The starting design was a 120-residue nanobody modelled against Clostridial hydrophobic W from Actinomycetes, where it sat across several strands and their adjoining loops. The effects described here were derived by computation, as were the structures, and nothing was measured experimentally. Residues are numbered sequentially along each chain, not by an antibody scheme.

The target sequence, possibly a single domain of the protein, was: MNGFIRKSGKALLAISAASVLALTGMGTAQAQPSGSTTRSADVSAADAVKAELAKRGPSAAAARIVCYRAHVAGIGWQAAVCDGRTAGTTGQSRAIEALEVATGNVGALCLDAHLAGIGWQGVRCGNDYENVVVGTTGQSRRMEALRMSVSSGSVSARAHIQNIGWQGTVRGNPVTVGTTGRSLRLEAIQIDV

The starting binder sequence was: QVQLQESGGGLVQPGGSLRLSCAASGSIFGIIFMGWYRQDPGKGRELVALIIIDGKTYYAGSVKGRFTISRDNAKNTVYLEMSSLKPEDTAVYYCNAKVITLGDEWGAFWGQGTQVTVSS

Predicted structure:
Amino acid sequence: MNGFIRKSGKALLAISAASVLALTGMGTAQAQPSGSTTRSADVSAADAVKAELAKRGPSAAAARIVCYRAHVAGIGWQAAVCDGRTAGTTGQSRAIEALEVATGNVGALCLDAHLAGIGWQGVRCGNDYENVVVGTTGQSRRMEALRMSVSSGSVSARAHIQNIGWQGTVRGNPVTVGTTGRSLRLEAIQIDV
Amino acid sequence: QVQLQESGGGLVQPGGSLRLSCAASGSIFGIIFMGWYRQDPGKGRELVALIIIDGKTYYAGSVKGRFTISRDNAKNTVYLEMSSLKPEDTAVYYCNAKVITLGDEWGAFWGQGTQVTVSS
């Protein structure tokens, strides 16, 4: 089971104290929040697409949507955001290290990321409602640029880059945001489809 | 530069078959995805069938089971085998490819379009 809060982390969920050895009652009594954290940080981009479409109701069932979440240096995975909202951080000197993206009502999505020490990682693709992940986790490796293409329509994106701030929005299909060859962190990103 | 050349359109009776092809040529390092779109007059282009660099395929619901996309990587060519054609399949069919150029940039290219008409 996946899944699984907000205050930067913690607490506390699941079989907590009662769990200590109330473990004896393994049946079902109470399974809590623990923190680990963060249930919203455990929701994948694809699950966020589904949840957001469900929240918008049947009249929006055909709406194009993109959701994404960043793995941020020193923080780990943030909660997913959708449709132009910011993933990552600004003003904290923290790189995005990995990005998970999913679409709905778009068709297919392909991504590639430019990573410190590696360069372009290689194209990764998925259909609607599938997670596509680029970057790495647990390796302290900054992402420097992202390129993205979708099978239908266009993409708008922009990135917040070390020492530059927000770049201008790029619209097209494909798009590229960030920089290469300059060793600059990609720190935050906004994507819309 | 990069060019897409389409062929295989035409007039066919309902229930008939056609095979479209689209060859990509020019300064191409790799093809990210390539496929077929169609356009009725006055409407935008809708995706019909797509094949992705890893070999996965996508089909619009209206053509699933009747159309098959395939590719020949050595020739940078995709094919759309269209069977059990219906009057509703009448449209201009466009090939599109998203490619990695020899300069390591991603780009998108369209063919000129080929008419498919399904009519008795």

In CDR1, Ile32 and Phe33 lay against target Cys110, with Phe33 also reaching target Ser149, Val150 and Ser151. Framework Tyr37 hydrogen-bonded to the backbone of that Ser151. In CDR2, Ile52 met target Cys125, and Lys56 formed a salt bridge with target Glu130. In CDR3, Lys98 rested on target Asn173, Asp104 paired with target Arg147, and Trp106 lay across the strands.

The first candidate changed phenylalanine 33 to tyrosine, and the predicted effect on binding was a decrease. Tyr33 hydrogen-bonded to the backbone of target Val150, and binder Lys98 gained hydrogen bonds to target Ser149 and Asn173, but the phenylalanine's packing was lost. The polar contacts apparently did not repay that loss.

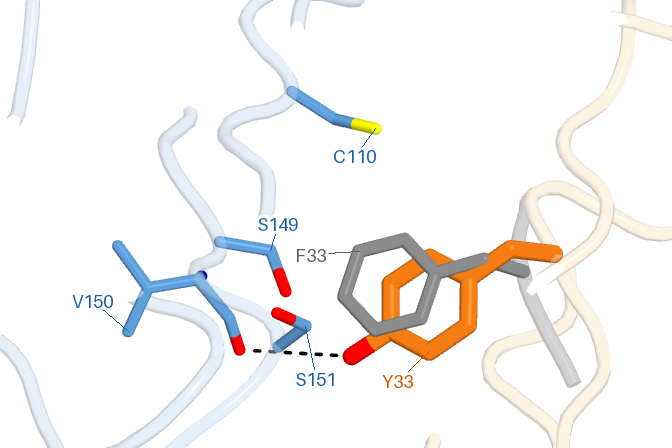
Phenylalanine 33 (gray) to tyrosine (orange) is shown with target Cys110, Ser149, Val150 and Ser151 (blue). Throughout, dashed lines are the polar contacts of just the one model drawn; the text counts only contacts that most of the models share.

Mutating isoleucine 52 to tryptophan and alanine 108 to threonine gave what was predicted to be a far poorer binder than the running best, still the starting design. Ile52 had touched target Cys125, while Ala108 in CDR3 only grazed target Asn173 and Pro174. The candidate could not be placed reliably. Crowding by the indole is plausible, but neither mutation was tested alone.

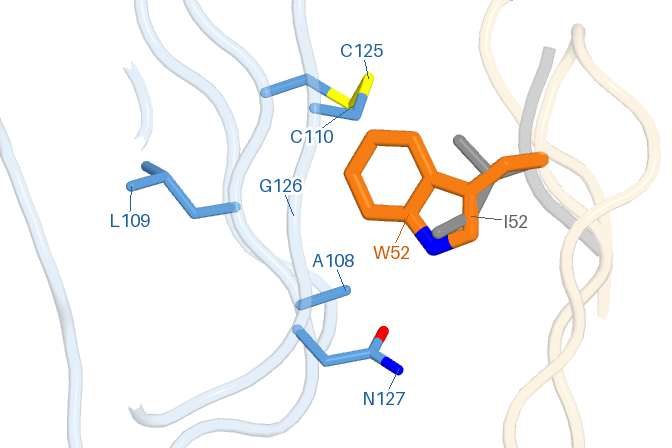
Isoleucine 52 to tryptophan is overlaid on the earlier pose beside target Cys110, Cys125 and Asn127.

Tryptophan 106 to arginine was modelled as a probable severe impairment. The indole had covered target Cys110, Leu111, Asp112, Val123, Arg147, Met148, Ser149 and Pro174, and without it no dependable binding position emerged. A flexible cation presumably could not replace that broad, flat surface, particularly beside the target's arginine.

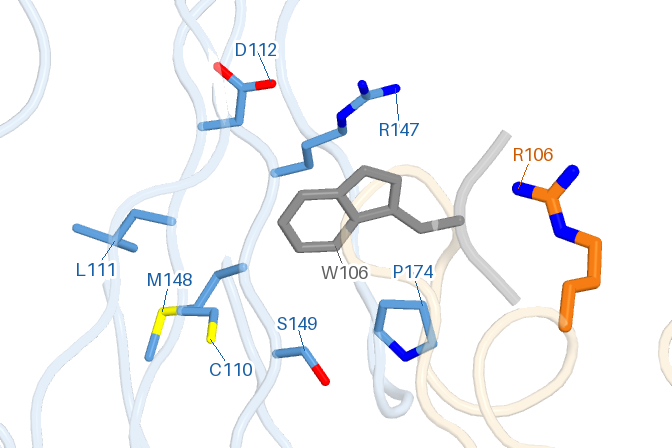
Tryptophan 106 to arginine is overlaid on the earlier pose beside target Cys110, Asp112, Arg147 and Pro174.

For glycine 107 to threonine, essentially no change in binding was predicted. Both residues merely brushed target Pro174, suggesting that this CDR3 position had room for a side chain but little use for one.

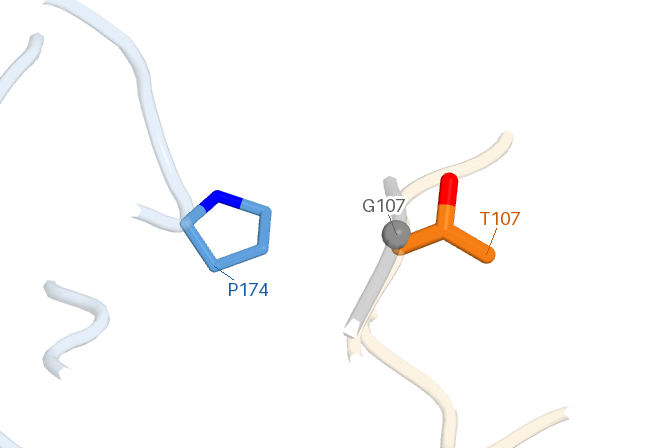
Glycine 107 to threonine is shown beside target Pro174.

Lysine 98 to leucine produced a candidate expected to bind better than the running best. Where the lysine had met target Asn173, the leucine settled against target Ser149 and Pro174. Binder Ile53 also reached target Val123, and the backbone of binder Thr57 hydrogen-bonded to target Asn127, although binder Phe33 left target Ser149. A compact hydrophobic side chain probably suited the proline ring better than a long, charged one. Leu98 was carried forward.

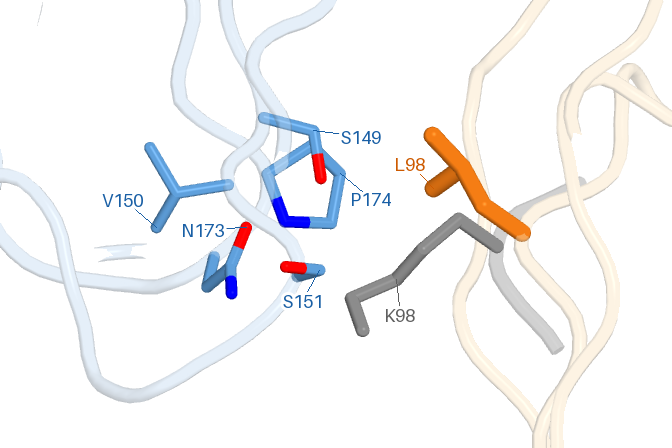
Lysine 98 to leucine is shown with target Ser149, Asn173 and Pro174.

Isoleucine 32 to valine was computed to be a probable impairment. The shorter CDR1 residue kept its contact with target Cys110 and added Val123, but binder Leu98 lost touch with target Ser149. That loss may have mattered, though the contacts offered no clear explanation.

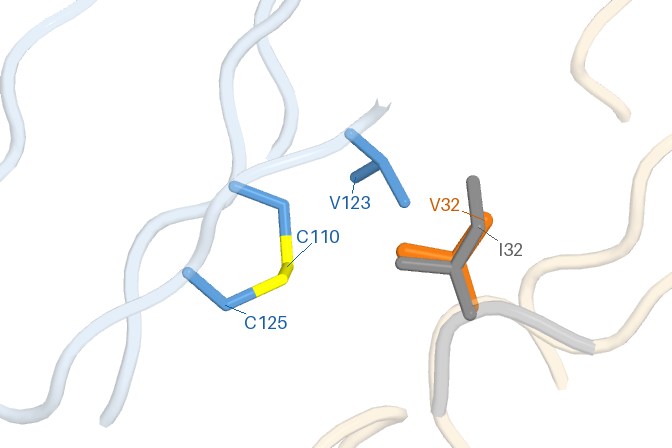
Isoleucine 32 to valine is shown with target Cys110, Val123 and Cys125.

With leucine 98 to serine, predicted binding decreased. The serine scarcely reached target Ser149 and no longer met Pro174. The contacts that binder Ile53 and Thr57 had gained alongside the leucine disappeared, as did that between binder Trp106 and target Leu111. Serine seemed too small and polar to fill the site.

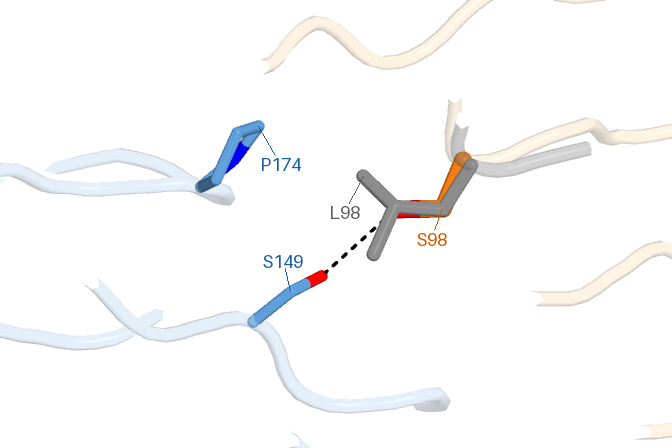
Leucine 98 to serine is shown with target Ser149 and Pro174.

Glutamate 105 to leucine left the binder likely on a par with the running best in predicted affinity. Either CDR3 side chain made only glancing contact with target Arg147, so the glutamate's charge had apparently contributed little.

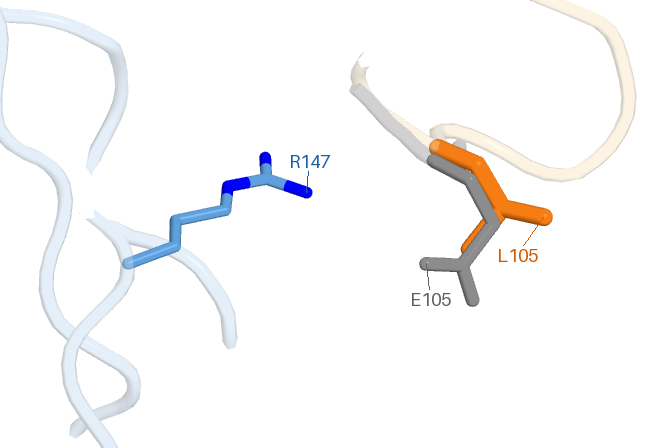
Glutamate 105 to leucine is shown beside target Arg147.

Leucine 98 to tyrosine registered as a large predicted impairment. The leucine's fit against target Ser149 and Pro174 gave way to a complex too uncertain to interpret. The rigid ring may have been too large for the space.

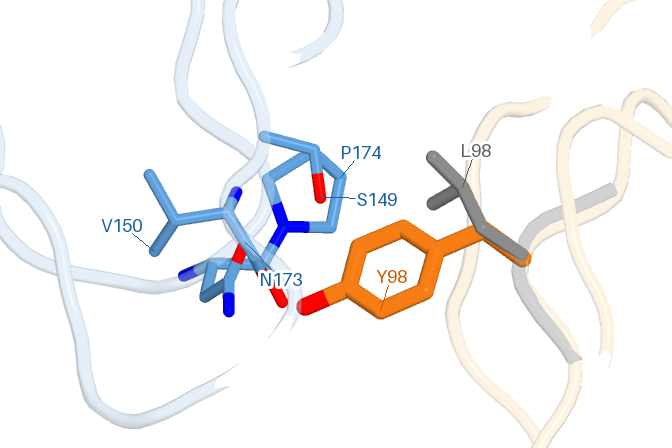
Leucine 98 to tyrosine is overlaid on the earlier pose beside target Ser149, Val150, Asn173 and Pro174.

The computed change in binding for isoleucine 53 to glutamate was a decrease. This CDR2 residue still lay against target Val123, and binder Tyr58 gained contact with target Asn127. However, binder Thr57 lost its hydrogen bond to that asparagine, and binder Phe33 parted from target Ser151. A carboxylate was probably a poor neighbour for the nonpolar valine.

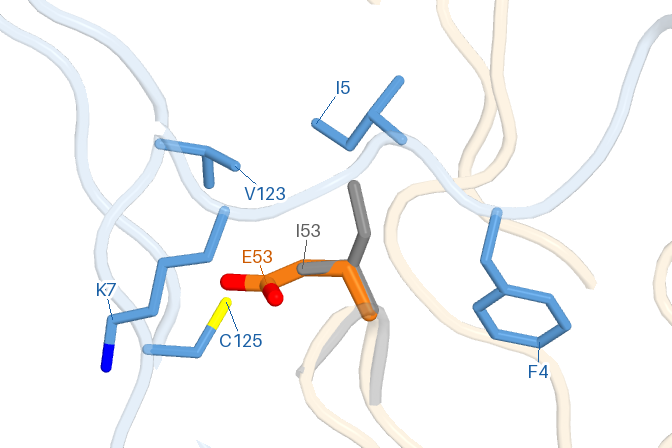
Isoleucine 53 to glutamate is shown with target Phe4, Ile5, Lys7, Val123 and Cys125.

Leucine 98 to tryptophan was expected to make a much poorer binder than the running best. The indole touched target Asn173 and Pro174 instead of Ser149 and Pro174, the nanobody shifted, and its Ile53 came away from target Val123. As with tyrosine, excess bulk was the likely cause.

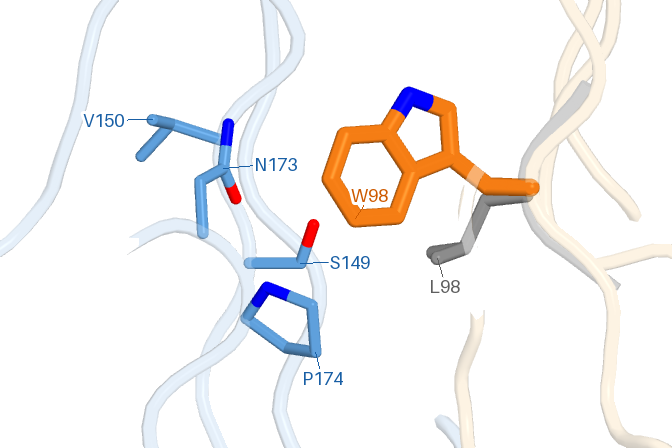
Leucine 98 to tryptophan is shown with target Ser149, Val150, Asn173 and Pro174.

Lysine 56 to histidine, together with aspartate 104 to glycine, was modelled as a major impairment. The salt bridges to target Glu130 and Arg147 vanished: His56 found no lasting partner, and Gly104 kept only the backbone hydrogen bond to the arginine. The binder moved, and its Leu50, Ile53 and Thr57 lost their respective contacts with target Ser151, Val123 and Asn127. Charge pairing may have anchored the pose, but the cost could not be assigned to either mutation.

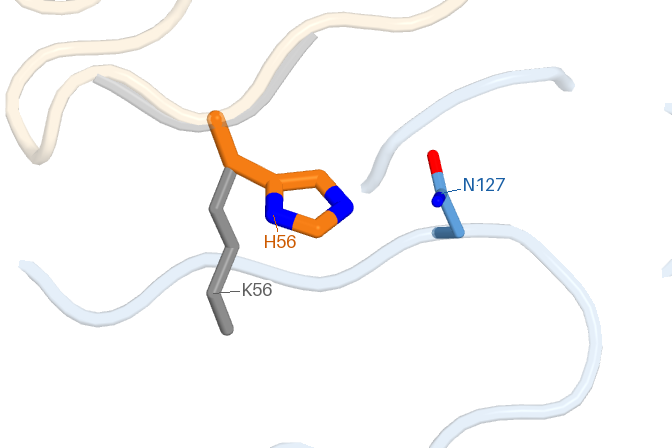
Lysine 56 to histidine is shown beside target Asn127.

For tyrosine 58 to asparagine, the prediction was an increase in binding. The CDR2 tyrosine had simply leaned on target Gly107. The asparagine hydrogen-bonded to that glycine's backbone and to target Asn127, against which it also packed. A small amide, able to donate and accept hydrogen bonds, appeared to match this polar patch better. Asn58 joined Leu98 in the running best.

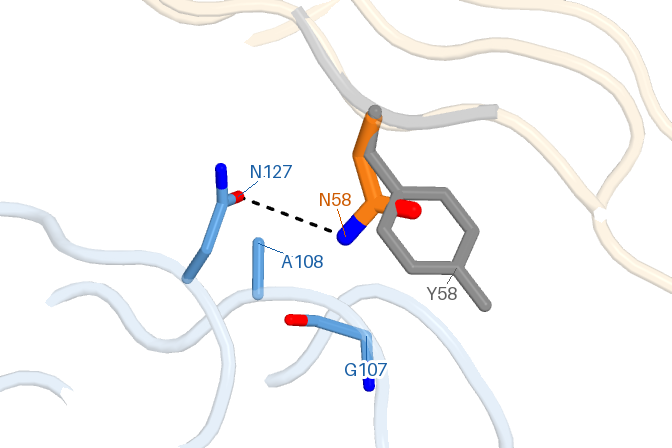
Tyrosine 58 to asparagine is shown with target Gly107, Ala108 and Asn127.

Phenylalanine 29 to tyrosine gave a candidate predicted to bind about as well as the running best. Neither ring at this CDR1 position engaged the target consistently, leaving the added hydroxyl without an evident partner there.

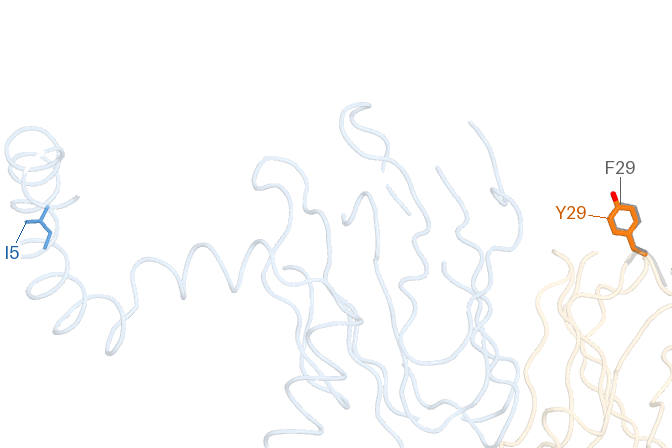
Phenylalanine 29 to tyrosine is shown with target Ile5.

Phenylalanine 29 to proline was computed to be probably neutral. Proline likewise made no persistent contact, and the loop seemed to tolerate both the missing aromatic ring and the more restricted backbone.

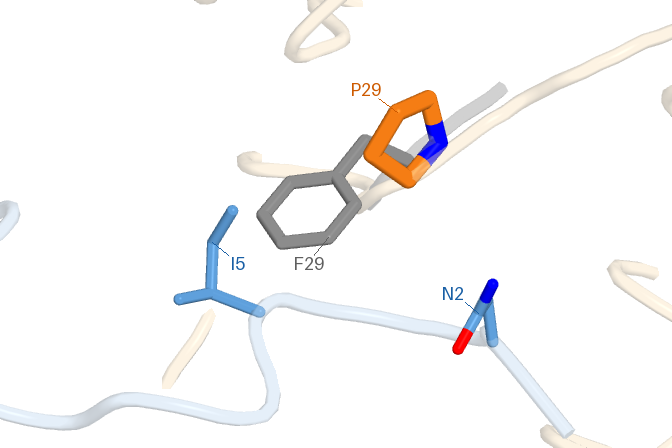
Phenylalanine 29 to proline is shown with target Asn2 and Ile5.

Combining isoleucine 53 to phenylalanine with alanine 108 to serine increased predicted binding. Whereas Ile53 had touched only target Val123, Phe53 also reached target Cys125 and the N-terminal Phe4, Ile5 and Lys7. Binder Ile31 gained a backbone-to-backbone hydrogen bond with target Ile5, and binder Met34 and Ile51 closed on target Phe4, although binder Phe33 lost target Val150. Ser108, like the alanine, only skimmed target Asn173 and Pro174. The contacts suggested that the larger ring helped recruit the target's N-terminal segment, but no candidate separated the mutations. Both were retained.

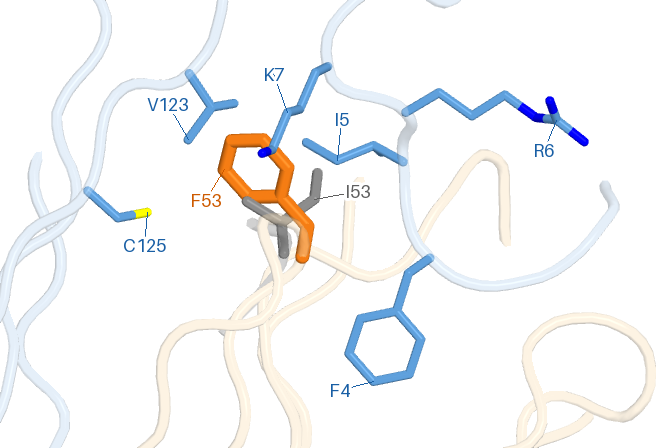
Isoleucine 53 to phenylalanine is shown with target Phe4, Ile5, Lys7, Val123 and Cys125.

The best design overall thus carried Phe53, Asn58, Leu98 and Ser108. It was predicted to bind far better than the start, through a confidently modelled interface. Its sequence was: QVQLQESGGGLVQPGGSLRLSCAASGSIFGIIFMGWYRQDPGKGRELVALIIFDGKTNYAGSVKGRFTISRDNAKNTVYLEMSSLKPEDTAVYYCNALVITLGDEWGSFWGQGTQVTVSS

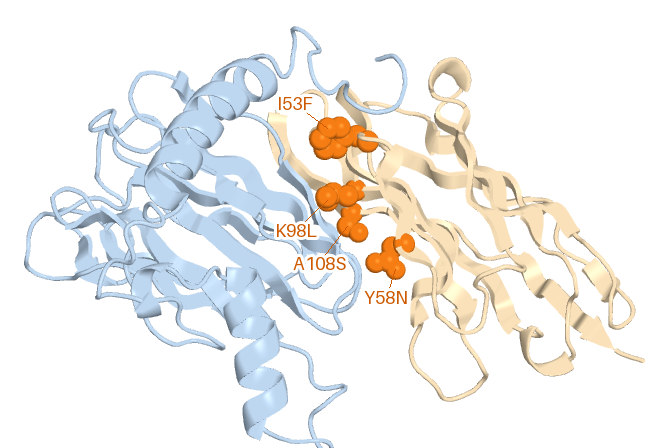
The final complex is shown with the target in pale blue, the binder in pale orange and the side chains that differ from the start as orange spheres.

Taken together, the predictions favored a binder with nonpolar side chains over the target's strands: a broad tryptophan at 106, phenylalanine rather than tyrosine at 33, and isoleucine rather than valine at 32. Position 98 was best served by a medium-sized aliphatic residue against target Ser149 and Pro174, with charged, small polar and aromatic alternatives all faring worse. In CDR2, the predictions favored a small amide at 58 and a hydrophobe over an acid at 53, where phenylalanine, tested only alongside Ser108, linked target Val123 and Cys125 to the N-terminal segment. Binder positions 29, 105 and 107 tolerated the substitutions tried without benefit. The changes most strongly disfavored were arginine at 106, a large ring at 98, tryptophan at 52 combined with threonine at 108, and the joint removal of the salt bridges made by binder Lys56 and Asp104.